Q: The target is a DUF1572 domain-containing protein from Bacteroidota.

Target sequence: MTVFQSEFVAQSIFRIDENPPRIRKCLDLLSETEVWQRPSNSSNSIGNLILHLCGNVRQYAISSLGNLPDKRQRDKEFESKGGYSKAELIFLFEDTINEAKAVIREVNNTEWVKERNVQGFNFTGIAILIHVVEHLSYHTGQIAFYTKLLRDQQLGFYDDMDLNIKNDND

Starting minibinder: SDDDEEDDRFFRLMDRLAERFKRAMKRYAKGKMTPKNFTASMESIFKSLKNLFEIFGVDDEEAAKVLVFFLFLLFFFK

A: All structures and binding outcomes here are predicted, not measured.

Q: The first round makes S48D and I55R in binder helix 2. Ser48 hydrogen-bonds to target Asp95, Ile55 touches target Ala87, and both lean on target Phe91. What happens?

A: Predicted affinity decreases sharply, and no reliable pose emerges. Charges probably suit this nonpolar patch poorly, and Asp95 may repel the aspartate, but neither replacement is tested alone.

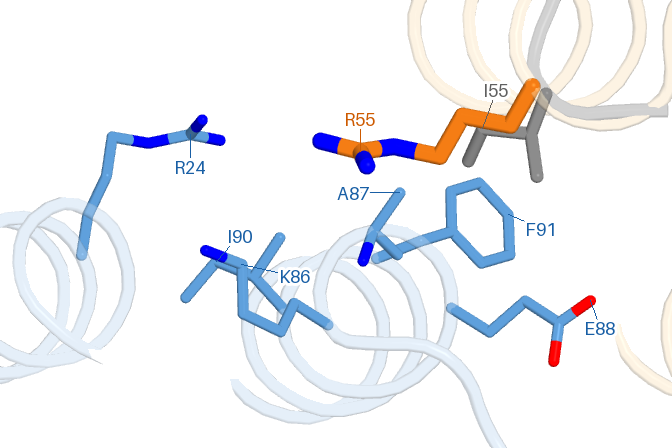
I55R overlaid on the earlier pose near target Ala87, Ile90 and Phe91, with the old side chain gray, the new orange and target residues blue. Dashes in these pictures mark polar contacts in a single prediction; the description keeps to bonds found in a majority of the models.

Q: Next come R20N, T34N and L52W. In helix 1, Arg20 salt-bridges target Asp95 and touches Glu99; loop residue Thr34 grazes target Glu106; in helix 2, Leu52 meets target Phe91.

A: The variant ranks far lower, without a dependable pose. Losing the positive charge or crowding Phe91 could be responsible.

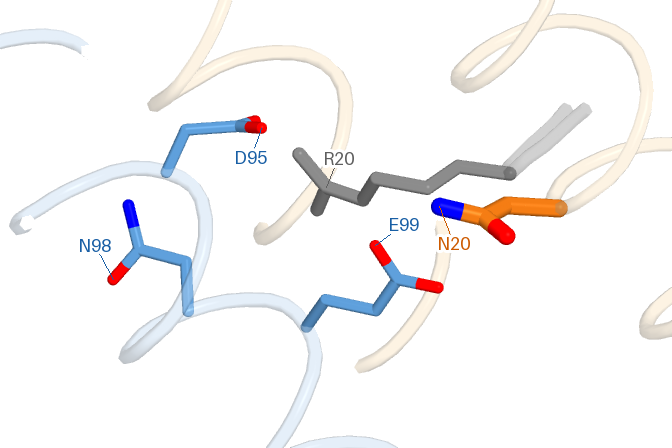
R20N with target Asp95, Asn98 and Glu99.

Q: What about R20H, M33H and I55Y? Arg20 and Ile55 sit as before, and loop residue Met33 rests on target Glu106.

A: The calculation disfavors them, and the pose is uncertain. Mostly neutral histidine may substitute poorly for Arg20, or tyrosine may be too bulky.

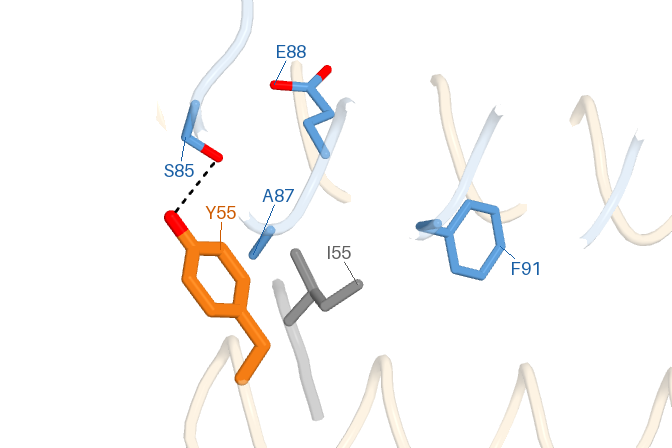
I55Y with target Ala87, Glu88 and Phe91.

Q: And R23I with R27Q, in helix 1? Arg23 touches target Leu68 and pairs with Glu99, near the like-charged Arg58. Arg27 brushes target Glu106.

A: The ranking hardly moves. Ile23 still touches Leu68, while Gln27 finds no lasting partner. Relieved repulsion may offset the lost salt bridge.

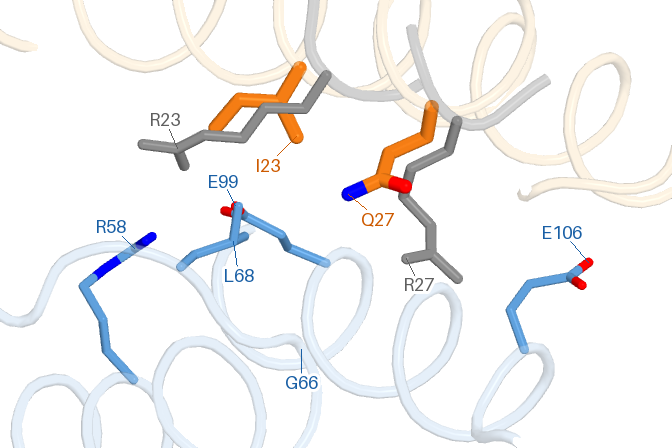
R23I and R27Q with target Arg58, Leu68, Glu99 and Glu106.

Q: K36S replaces a helix 2 lysine that has no steady target contact. Any effect?

A: Predicted affinity is about unchanged. Serine makes no steady contact either, so the starting design remains the running best.

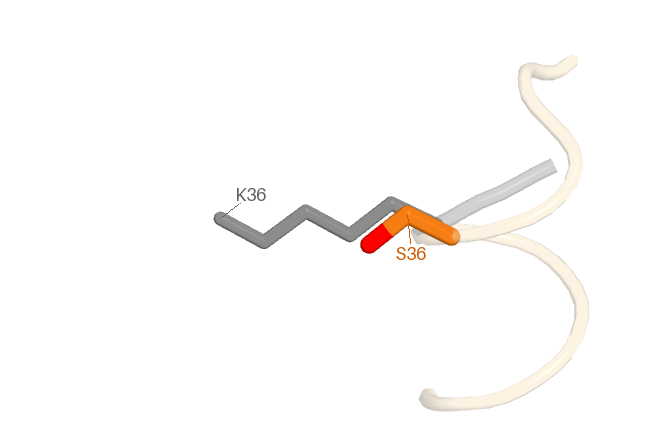
K36S, with no target residue near enough to draw.

Q: In helix 2, Asn37 touches target Arg105 and hydrogen-bonds to Glu106. How does N37Q fare?

A: The modelled interaction gets much stronger, making this the running best. Gln37 hydrogen-bonds to the Glu106 backbone and the pose shifts: binder Arg12 and Leu13 engage target Glu88, while binder Met33 leaves Glu106. The longer amide may let the whole binder settle differently.

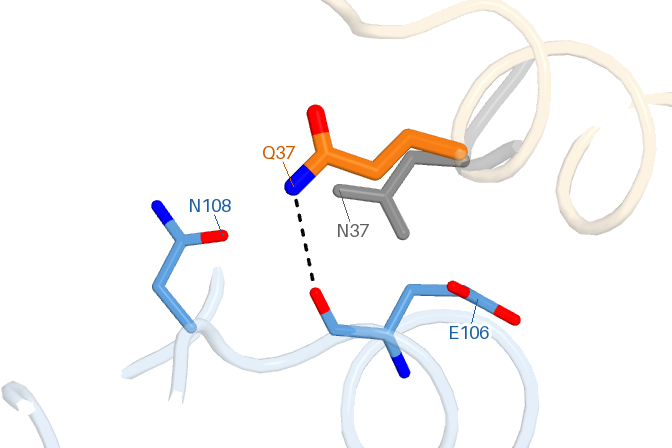
N37Q near target Glu106 and Asn108, with the old binder overlaid on the new pose.

Q: Then R27K and F56A? Arg27 now lies against target Leu68, and Phe56, in helix 2, against target Ala87.

A: They are predicted to impair binding severely, leaving no trustworthy pose. Removing the large ring may leave a cavity, though the lysine could also contribute.

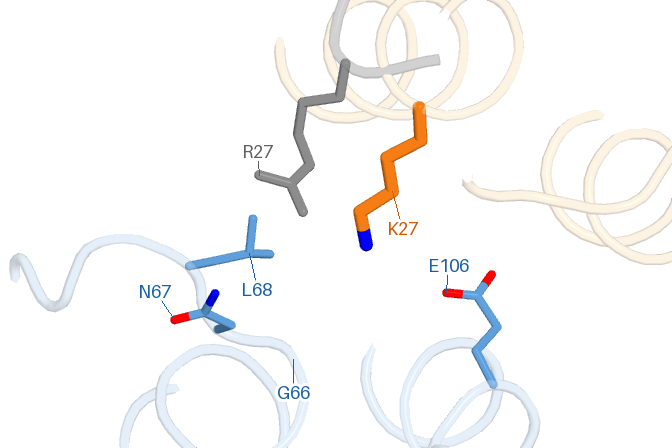
R27K with target Gly66, Asn67 and Leu68.

Q: Now R9I and K36R. In helix 1, Arg9 touches target Ser85 and salt-bridges Glu88; Lys36 just reaches target Glu106.

A: Predicted affinity increases, and both carry forward. Ile9 rests against Glu88, Arg36 salt-bridges Glu106, and binder Asn51 gains a hydrogen bond to target Glu94. The new charge pair may help, but its share is unknown.

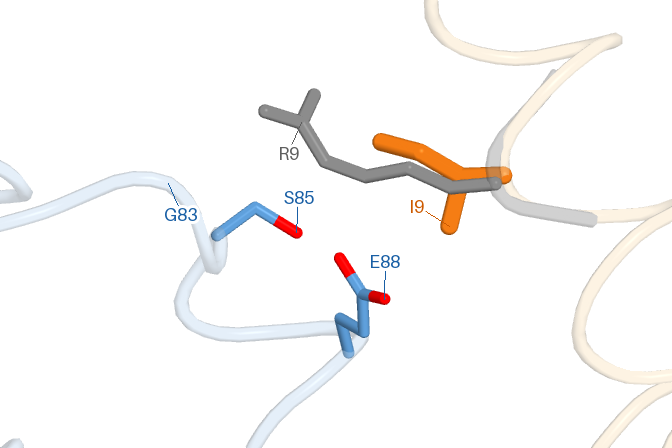
R9I with target Gly83, Ser85 and Glu88.

Q: What of R27E, R36M and L52I? Arg27 touches target Leu68 and hydrogen-bonds to the backbone of Gly66 and Asn67. Arg36 pairs with target Glu106, and Leu52 meets Phe91.

A: The modelled interaction gets weaker. Each new side chain keeps its packing partner, but those hydrogen bonds and the salt bridge disappear, and binder Ile55 loses target Ile90. Any of these losses might matter.

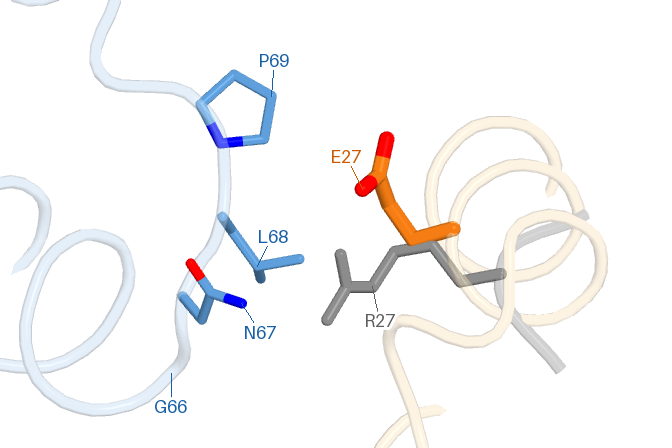
R27E with target Gly66, Asn67 and Leu68.

Q: Consider R20K, R36S and K47D. Arg20 bridges target Asp95 and Glu99, and Arg36 still pairs with Glu106. In helix 2, Lys47 touches target Asn98, near Lys101.

A: This ranks higher and becomes the running best. Lys20 keeps its salt bridges, though near target Arg58; Ser36 hydrogen-bonds to Glu106; Asp47 only skims Asn98. Removing repulsion from Lys101 may help, although no replacement is isolated. The Arg36 salt bridge seems dispensable, as does Gln37's backbone hydrogen bond, which also goes.

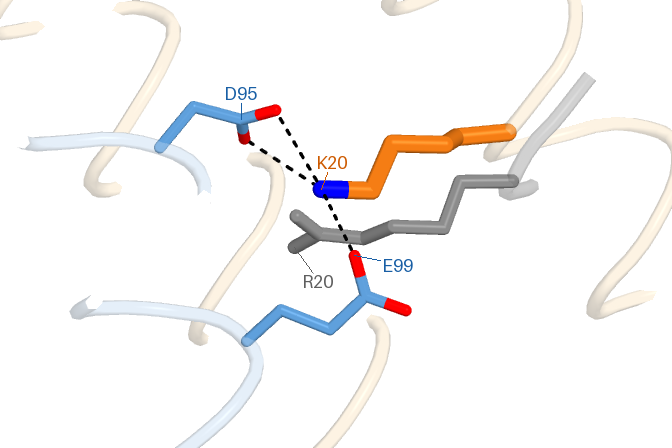
R20K with target Asp95 and Glu99.

Q: Ser44, in helix 2, sits against target Asn98. What does S44A do?

A: The calculation shows no real preference. Alanine keeps the contact, suggesting the hydroxyl adds little.

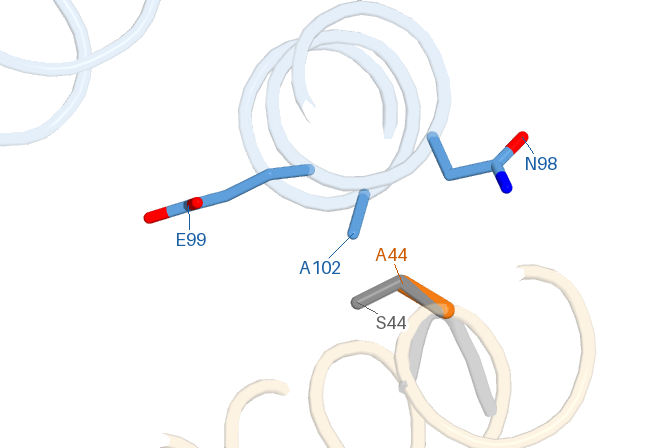
S44A with target Asn98, Glu99 and Ala102.

Q: How about A40L, where helix 2's Ala40 touches target Ala102 and Glu106?

A: It ranks about level. Leucine meets the same residues, so extra bulk apparently fits without adding much.

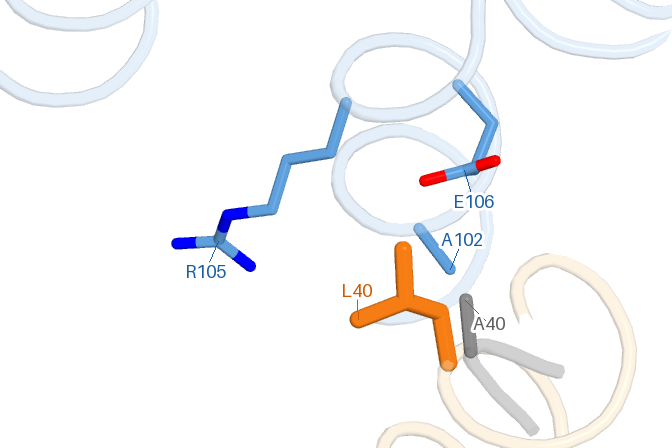
A40L with target Ala102, Arg105 and Glu106.

Q: And A40S, replacing that same alanine?

A: Predicted binding holds steady. Serine adds a hydrogen bond to target Glu106, perhaps worth no more than those it would make with water.

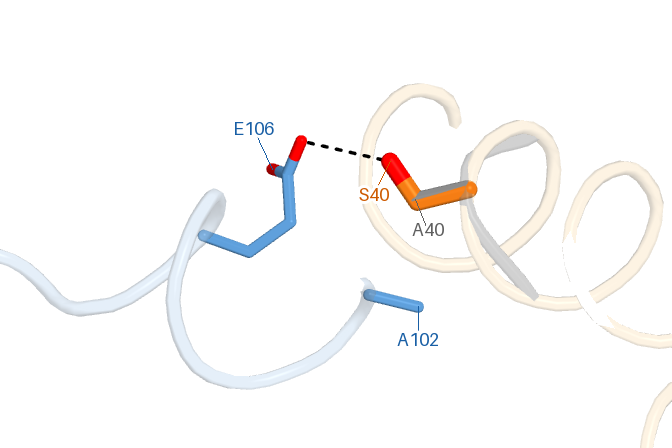
A40S with target Ala102 and Glu106.

Q: Take S41M, E54D and F72Y. In helix 2, Ser41 grazes target Ala102 and Glu54 grazes target Arg24. Phe72, in helix 3, has no steady target contact.

A: The modelled interaction is about as strong as before. Met41 reaches target Glu99, Asp54 salt-bridges Arg24, and Tyr72 stays clear. Why the new contacts bring no gain is unclear.

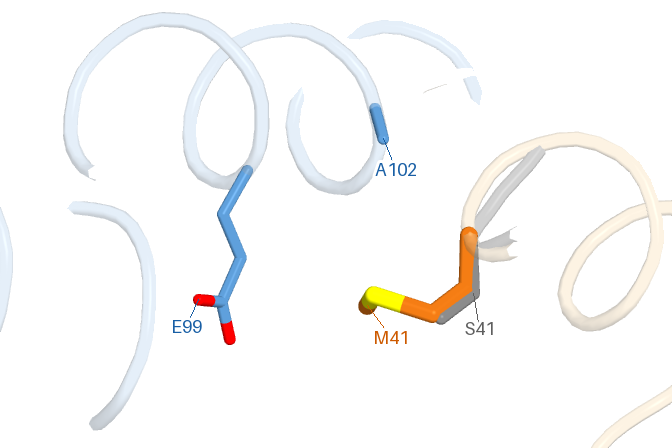
S41M with target Glu99 and Ala102.

Q: Arg12, in helix 1, salt-bridges target Glu88. Does R12K matter?

A: The ranking barely changes. Lysine keeps the bridge, so either positive side chain seems to serve.

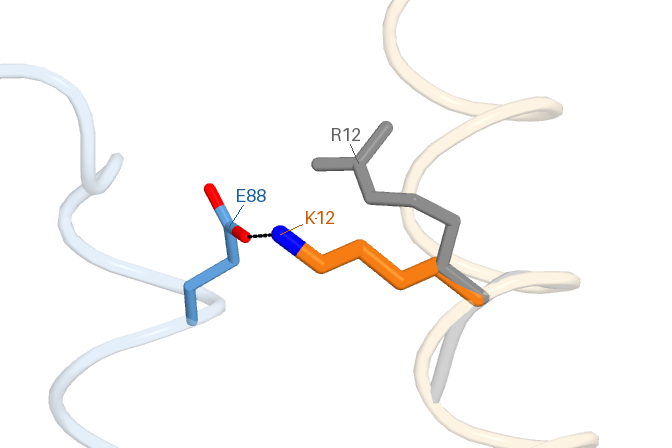
R12K with target Glu88.

Q: What about K30S, A40S and S44A together? Lys30, in helix 1, has no stable target partner; Ala40 touches target Ala102 and Glu106, and Ser44 touches Asn98.

A: Predicted affinity stays about the same. Ser30 finds no partner, while Ser40 and Ala44 repeat the contacts they make separately, consistent with tolerant positions.

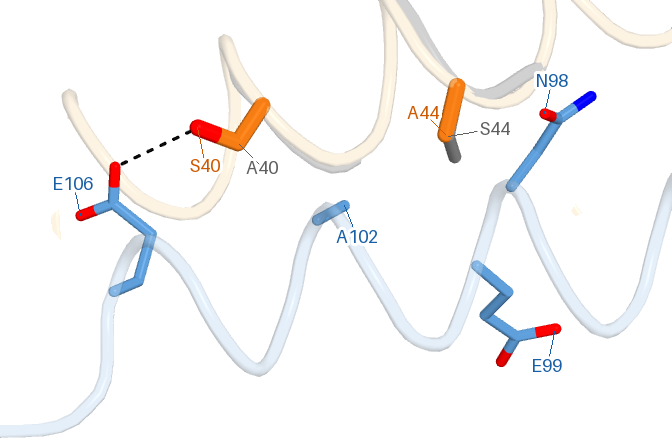
A40S and S44A with target Asn98, Ala102 and Glu106.

Q: Which design is best overall?

A: The one carrying R9I, R20K, K36S, N37Q and K47D. It ranks far above the start, with a confidently predicted interface.

Final sequence: SDDDEEDDIFFRLMDRLAEKFKRAMKRYAKGKMTPSQFTASMESIFDSLKNLFEIFGVDDEEAAKVLVFFLFLLFFFK

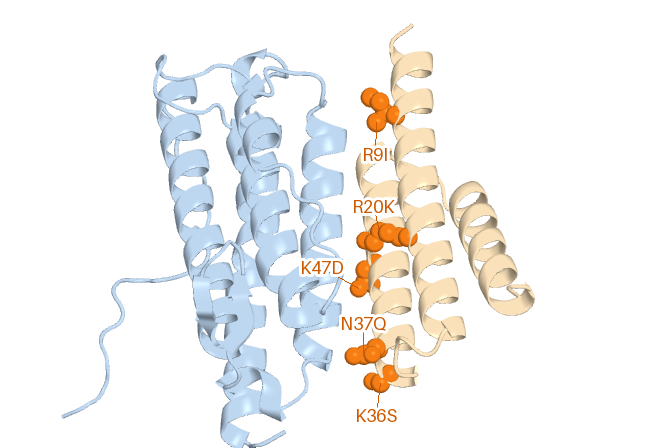
The final complex, with the target pale blue, the binder pale orange and side chains that differ from the start as orange spheres.

Q: What does this target want from a binder?

A: The predictions favor nonpolar binder side chains, Leu13, Leu17, Leu52 and Ile55, around target Phe91, with Phe56 on target Ala87. They favor positive residues at binder positions 12, 16 and 20, facing target Glu88, Asp95 and Glu99. Binder Ser48 hydrogen-bonds to target Asp95 and Asn98, and Arg27 covers target Leu68.

Near target Glu106, glutamine at binder position 37 gives the only isolated predicted gain, and serine suffices at 36. Positions 40 and 44 tolerate the replacements tried, and extra contacts need not raise the ranking.

The calculation disfavors variants that put charge or larger rings near Phe91, shrink Phe56, neutralize position 20 or make position 27 acidic. Those replacements all come in combinations, so each warning is tentative.